# Interface mutations in an antibody Fv directed at an Enterobacterales thioesterase superfamily protein

The target is a thioesterase superfamily protein from Enterobacterales.

Target sequence: MRDASWRAEIERVVSFHDCDPMGVVWDGNYFRYFEVAREALLRSINYSYAEMSASGYVWPVVDTRVKYRLPLRCEEAIRVEASISEYENRLRIDYVIRNAAGQVTTKAHTLQVAFSASTQQMCFVSPDILLQRLGVSSLFVCSACC

Starting Fv, numbered sequentially along each chain: VH: QVQLQESGPGLVKPSETLSLTCTVSGFSISSSDLHWVRQAPGKGLEWLGVIYGSGSANYNTPFTSRLTISVDTSKNQFSLKLSSVTAADTAVYYCAREEGDVLLHWGQGTLVTVSS VL: EIVLTQSPDFQSVTPKEKVTITCRASQSVKDYLHWYQQKPDQSPKLLIKHATELASGIPSRFSGSGSGTDFTLTINSLEAEDAATYYCQQDDKFPFTFGQGTKLEIK

In silico complex, binder last:
Amino acid sequence: MRDASWRAEIERVVSFHDCDPMGVVWDGNYFRYFEVAREALLRSINYSYAEMSASGYVWPVVDTRVKYRLPLRCEEAIRVEASISEYENRLRIDYVIRNAAGQVTTKAHTLQVAFSASTQQMCFVSPDILLQRLGVSSLFVCSACC
Amino acid sequence: QVQLQESGPGLVKPSETLSLTCTVSGFSISSSDLHWVRQAPGKGLEWLGVIYGSGSANYNTPFTSRLTISVDTSKNQFSLKLSSVTAADTAVYYCAREEGDVLLHWGQGTLVTVSS
Amino acid sequence: EIVLTQSPDFQSVTPKEKVTITCRASQSVKDYLHWYQQKPDQSPKLLIKHATELASGIPSRFSGSGSGTDFTLTINSLEAEDAATYYCQQDDKFPFTFGQGTKLEIK
């Protein structure tokens, strides 16, 4: 379930160094745009990477999927939106990139799964700290959660 | 429950503007990617375009000069206007919602016939 | 634009048999290929998303395989209610495109 408050947006100008010789963003550099937007999102819910670590969890990205619907061009102003779409068993963050003309060029998502530093185990149910930072009431107690 | 429903006139004269509205419920239109797809009688599916809650749109290339898709978030509606229609624009028109990055929820479709 | 070519255009099949429908893309769409079922006078219904993922509420006799340019929809034991037209669709790049359709009829 998605909440409209679980989103953040950043603005960037596509750097010359992000582009291939044809003047469009090389596929690998998109992940840097996603990372900046994700960091802004996590900070906005008070669960930044530093706070994740302080809570006893590491949240590795376990899957990334990207649709490159239109190219991004060198020196173009872009907006990168990140939003949380799943949180109960994994943290799914959806990304949308818009170009200077306001068209959506890119849709993507990342999946992160909590890893408990104390138990050294992946969590099949997300830790309660995530639900707390999202402001969602937990209706269950999970002993198998890390 | 997610629902989409197309509405508009079923008959449009050549050279006039085809105008359709899709009324939605069960989700926030401002957070959704909303599409129009058509199907000429006995033919396959043709994607027309998508609109975002922001009002930005992407159009299929042949339609960029004739097609306008717009959204009214206060009415939970989005609409299609196709100008200068011909008989080739006779089709069933569907609105659809992108969910999980796929066209998951579809309206029932409405037939629009272009005839004098 | 990316052209999707389905095969066959039409197939008459006996109940309980295995049915295979192919979709070939003019360039790689990775796994961003989806399958829809459309019965007469109905809207399309999603069957398979991302080449292999069964959509919610779809019977397990449906399956998808492939990646890149070559994709297959399989119905392992055809039922009478499966008589329909089937479409592949890609959303890797704009414009979204559909295959021309494969019509299945029951003998």

Every structure and binding effect described here is computed rather than measured.

## VH D33->Y

Against the target, this mutant is predicted to perform far worse than the starting Fv, which remains the template. VH D33, in CDR-H1, forms a salt bridge with target K107. Tyrosine removes the charge and adds bulk, either of which could explain the loss, although the mutant cannot be placed reliably on the target.

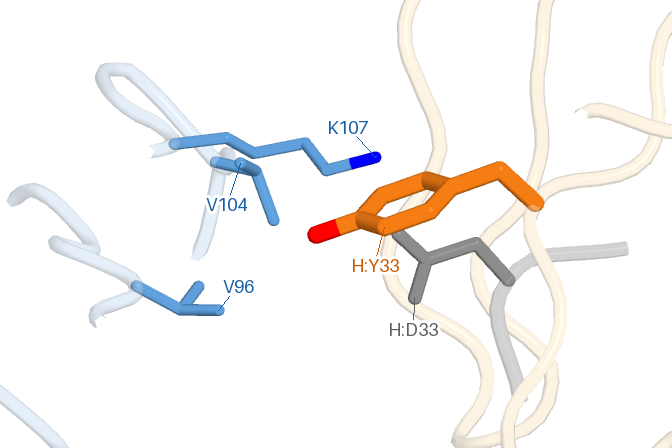
VH D33->Y beside target V96, V104 and K107, with the old side chain gray, the new one orange and target residues blue. These views use one predicted model apiece and draw its polar contacts as dashes; a bond that most other predictions lack is treated as absent in the text.

## VL F94->R

The mutant's predicted affinity sinks far below the template's. VL F94, in CDR-L3, rests against target R69 and L70 and shares a backbone hydrogen bond with R69. No dependable model of the mutant complex emerges, but arginine plausibly sacrifices aromatic packing while bringing two positive charges together.

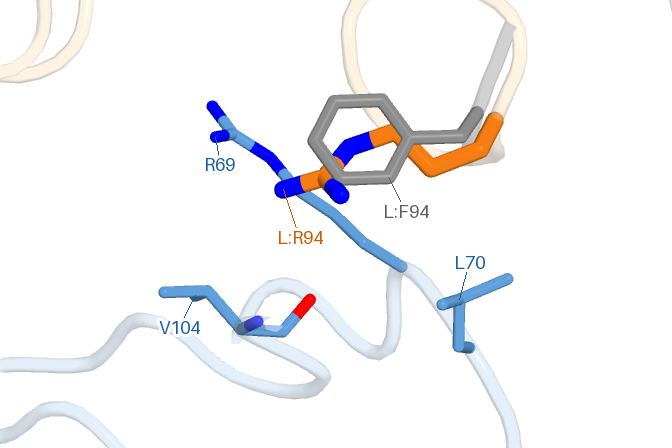
VL F94->R, superimposed on the template's pose, with target R69, L70 and V104.

## VH D101->E

In the computed ranking, this mutant roughly matches the template and is not carried forward. VH D101, in CDR-H3, forms salt bridges with target R92 and K107. Glutamate pairs with target K67 instead and keeps the backbone hydrogen bond to that residue, so the new ionic contact may compensate for the old ones.

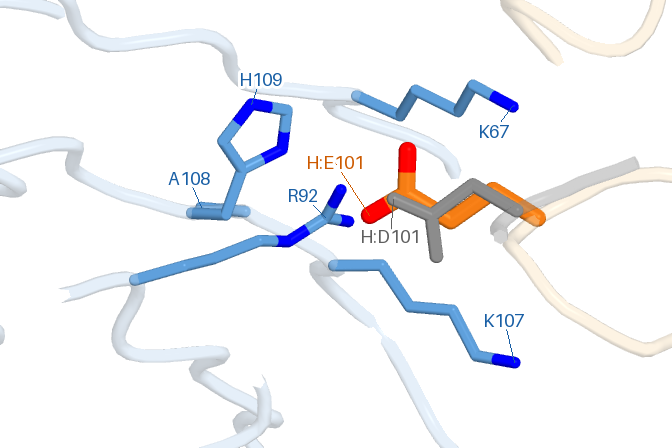
VH D101->E among target K67, R92, K107, A108 and H109.

## VH N58->D

Where this mutation is made, predicted affinity falls steeply. VH N58, in CDR-H2, lies against target Q103, whereas the mutant's placement is uncertain. Because aspartate has nearly the shape of asparagine, the likely cause is the added charge or the loss of a hydrogen-bond donor.

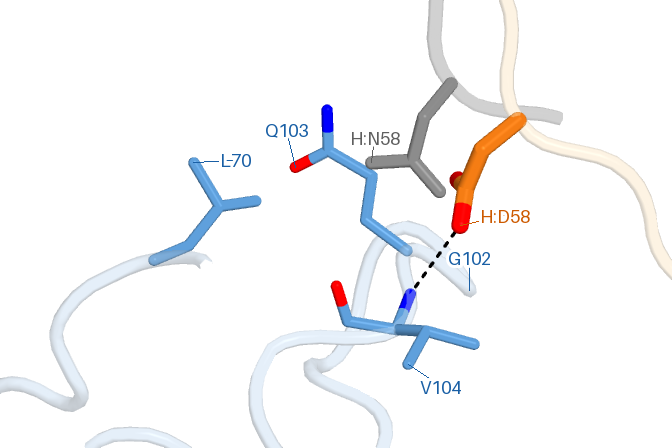
VH N58->D with target L70, G102, Q103 and V104.

## VL K30->Y

This form is expected to perform on a par with the template, which is retained. VL K30, in CDR-L1, only grazes target V66 and Y68, and tyrosine likewise only brushes target D27. Hydrogen bonds appear elsewhere, to target A101, Q103 and K67, without evident benefit. The position seems peripheral.

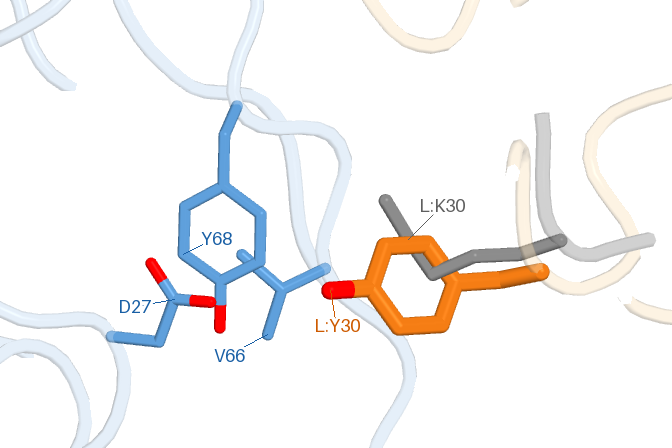
VL K30->Y near target D27, V66 and Y68.

## VL D92->N

The mutant's predicted affinity stays about level, and the template is unchanged. VL D92, in CDR-L3, makes glancing contact with target K67, Y68 and R69, and asparagine adds an equally faint contact with V66. The VH A57 backbone gains a hydrogen bond to target Q103. The negative charge appears dispensable here.

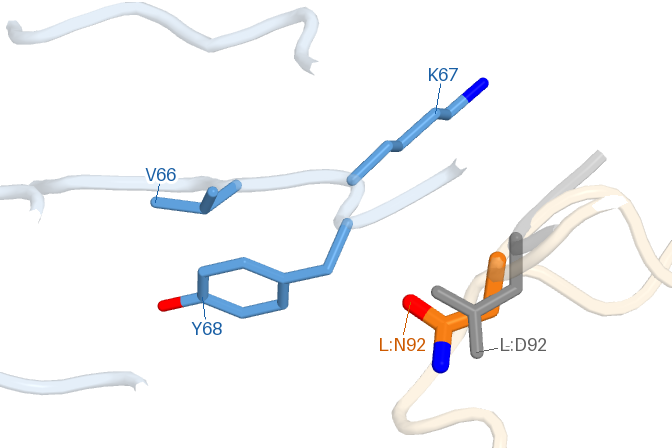
VL D92->N beside target V66, K67 and Y68.

## VH S56->G

Set against the template, this mutant is a predicted near match and is not adopted. VH S56, in CDR-H2, sits against target G102 and hydrogen-bonds to its backbone, while glycine scarcely reaches it. The serine's bond therefore seems to contribute little in this template, unless glycine's flexibility offsets its loss.

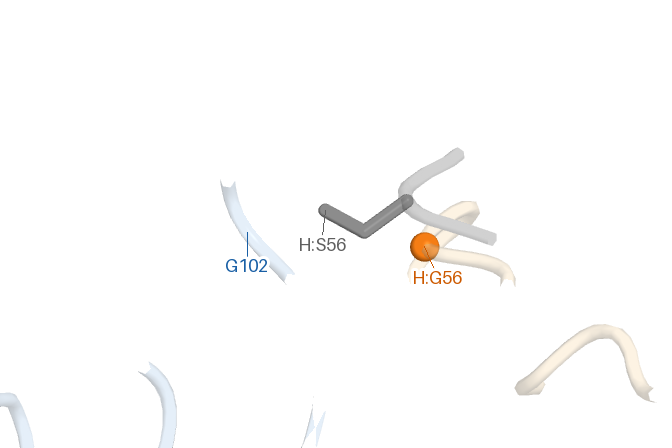
VH S56->G next to target G102.

## VL Y32->Q

With this mutation, predicted affinity climbs, and the mutant becomes the template. VL Y32, in CDR-L1, lies against target V66 and K67 and hydrogen-bonds to the V66 backbone. Glutamine keeps that bond, adds one to target K67 and fits against R65 and K67. A flexible amide may suit this basic strand better than an aromatic ring.

Changes elsewhere may also contribute. The backbones of VH A57 and VH D101 gain hydrogen bonds to target Q103 and R69, respectively, and VH S56 shifts its bond from the backbone of target G102 to that of A101.

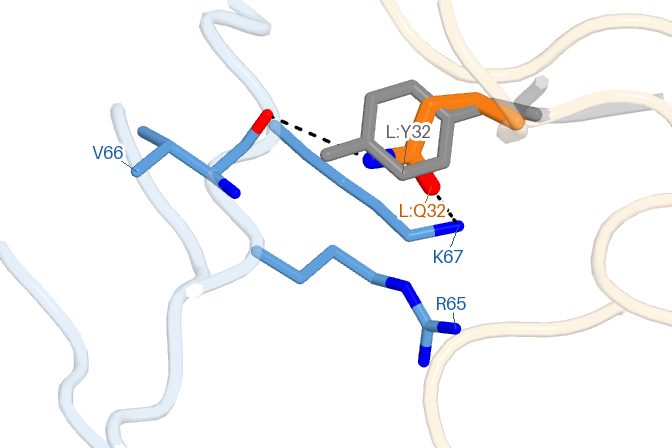
VL Y32->Q alongside target R65, V66 and K67.

## VL D92->S

This form is predicted to perform better than the template and replaces it. With VL Q32 present, VL D92 shares backbone hydrogen bonds with target Y68 and R69. Serine only skims these residues and target K67, while VL Q32 loses its packing against target R65 and its bond to K67.

The contacts do not explain the gain. Smaller size may matter more than charge removal, since asparagine makes little difference, although that comparison uses an earlier template.

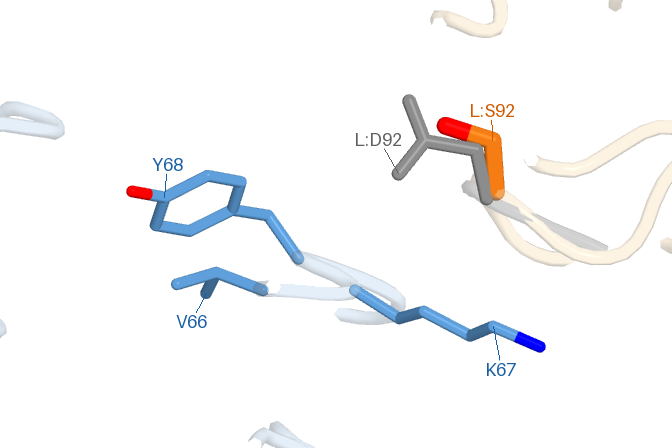
VL D92->S with target V66, K67 and Y68.

## VH S56->R

The mutant's computed affinity drops far below the template's. VH S56 now hydrogen-bonds to the backbone of target A101 and nestles against G102. Arginine yields no trustworthy arrangement of the complex. Given the earlier tolerance of glycine, this close approach to the target loop may leave no room for a long side chain.

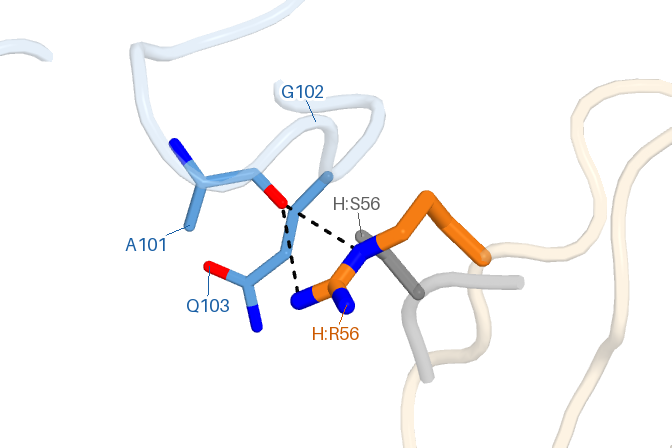
VH S56->R near target A101, G102 and Q103.

## VH Y52->S

In the computed ranking, this mutant outperforms the template and is carried forward. VH Y52, in CDR-H2, presses against target Q103 and V104, whereas serine makes only slight contact with G102 and V104. Meanwhile, the VH G100 backbone gains a hydrogen bond to target K107, and VH D101 gains a salt bridge with target K67. Removing the ring may let CDR-H3 settle closer to these lysines.

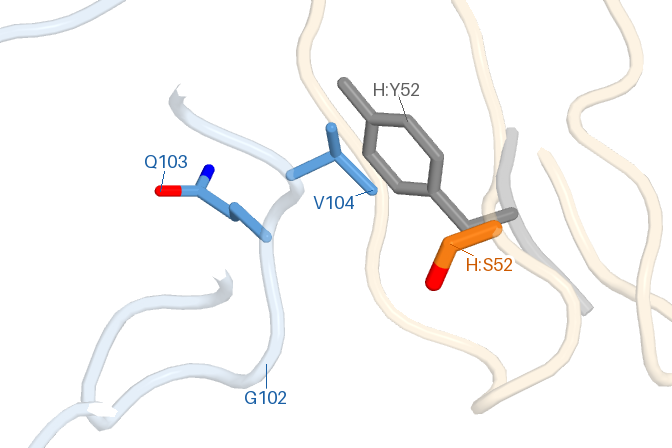
VH Y52->S beside target G102, Q103 and V104.

## VL D91->Q

Where this mutation is made, modelled affinity declines sharply. VL D91, in CDR-L3, lies against target K67 and R69, forms salt bridges with both and hydrogen-bonds to R69 through its backbone. The mutant cannot be positioned with confidence. Neutral glutamine cannot form those salt bridges, which probably accounts for the decline.

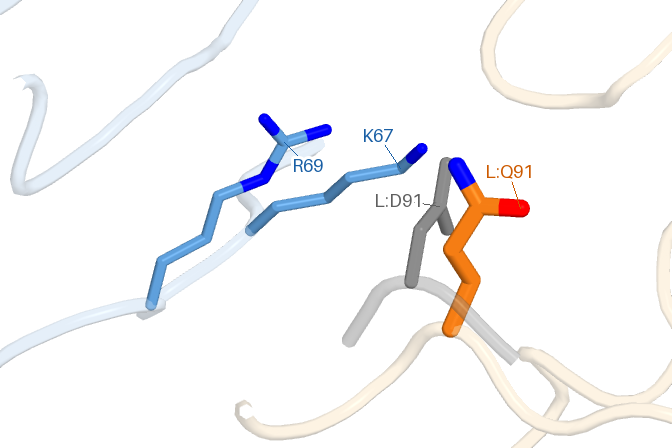
VL D91->Q with target K67 and R69.

## VH D33->W

Against the target, this form is expected to fare far worse than the template. The salt bridge from VH D33 to target K107 is again removed, and again no reliable complex results. Tryptophan and tyrosine are both large and uncharged, so the cost of crowding cannot be separated from that of losing the acid.

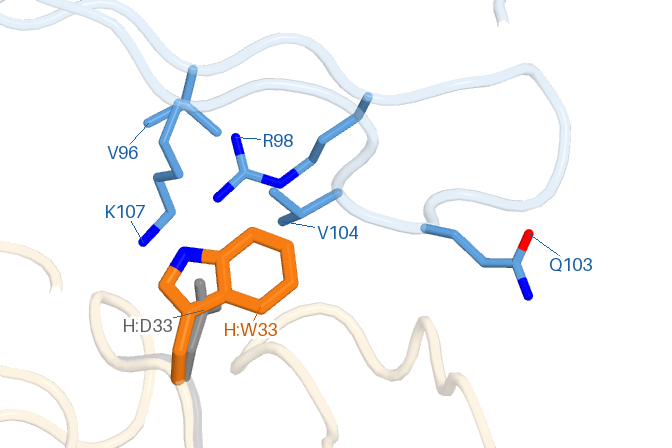
VH D33->W, superimposed on the template's pose, with target V96, R98, Q103, V104 and K107.

## VH S56->M

The mutant's predicted affinity sinks far below the template's. Methionine retains serine's packing against target Q103 but loses that against G102, along with the bond to the A101 backbone. The backbone hydrogen bonds of VH A57 and VH G100 also disappear, and VH D101 exchanges its salt bridge with target K67 for one with R92. Since methionine is neutral, size is the simplest explanation that also covers arginine and glycine.

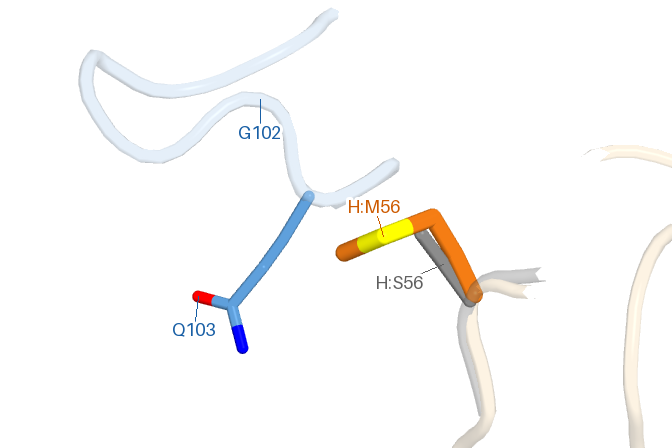
VH S56->M with target G102 and Q103, the template superimposed on the mutant's pose.

## VL H50->R

Ranked by prediction, this mutant underperforms the template by a wide margin. VL H50, in CDR-L2, rests on target R65 and hydrogen-bonds to R65 and K67. Arginine holds no persistent contact, plausibly because these basic residues repel it.

VH S56 and VH A57 also lose their hydrogen bonds to the target loop. New bonds from VH N58 to the target V104 backbone and from VL Q32 to target K67 evidently do not compensate.

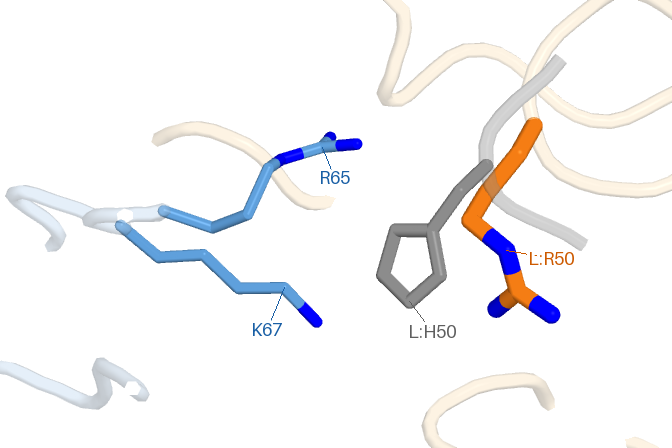
VL H50->R next to target R65 and K67.

## VH E98->D

With this mutation, predicted affinity falls heavily, and the template stands. VH E98, in CDR-H3, forms salt bridges with target R69 and K107, whereas aspartate hardly reaches K107. VH S56 and VH A57 again lose their hydrogen bonds to the target loop. The charge is unchanged, which suggests that glutamate's extra methylene is needed to deliver it.

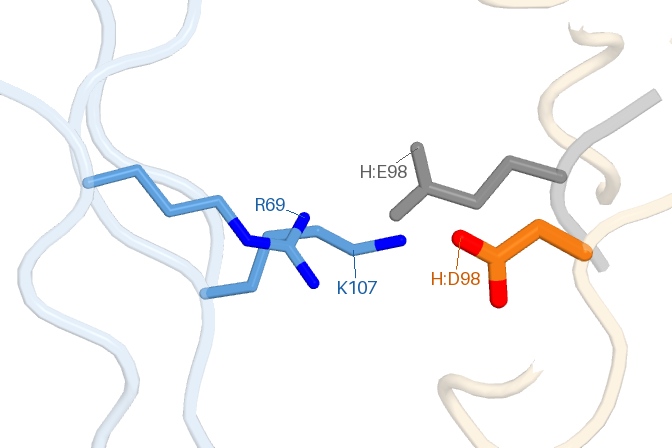
VH E98->D beside target R69 and K107.

## VH Y52->S / VL Y32->Q / VL D92->S

The best design in the series combines these three mutations. It has a confidently modelled interface and is predicted to bind far better than the starting Fv.

Final sequence: VH: QVQLQESGPGLVKPSETLSLTCTVSGFSISSSDLHWVRQAPGKGLEWLGVISGSGSANYNTPFTSRLTISVDTSKNQFSLKLSSVTAADTAVYYCAREEGDVLLHWGQGTLVTVSS VL: EIVLTQSPDFQSVTPKEKVTITCRASQSVKDQLHWYQQKPDQSPKLLIKHATELASGIPSRFSGSGSGTDFTLTINSLEAEDAATYYCQQDSKFPFTFGQGTKLEIK

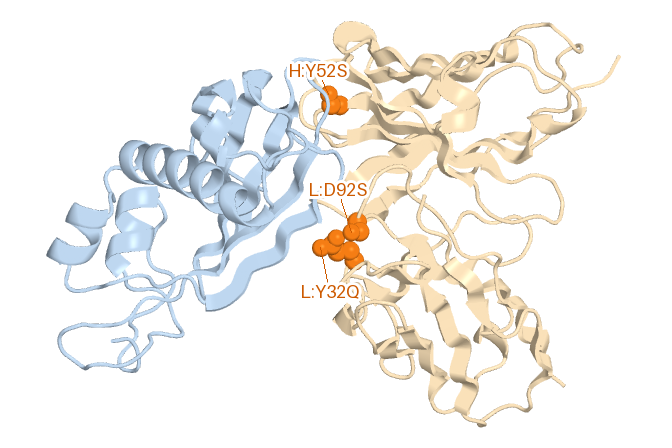
The whole final complex, with the target pale blue, the Fv pale orange and the side chains that differ from the start as orange spheres.

The predictions favor a binder that meets the target's basic R65, K67, R69 and K107 with well-placed acids. VH D33 pairs with target K107, VH E98 with target R69 and K107, and VL D91 with target K67 and R69. Length appears critical at VH 98, whereas VH 101 accepts either acid in the starting Fv. VL D31 and VL E53 also pair with target R65, although neither is varied.

Around these charges, the models favor polar glutamine at VL 32, histidine at VL 50 and phenylalanine at VL 94, which joins VL F96 against target R69. Small side chains are preferred at VH 52, VH 56 and VL 92, and serine serves at all three.

The predictions disfavor arginine at VL 50 or VL 94, large aromatics at VH 33, long side chains at VH 56, glutamine at VL 91 and a shortened acid at VH 98. Aspartate at VH 58 is also disfavored, which suggests that negative charge helps only where it can reach a basic partner.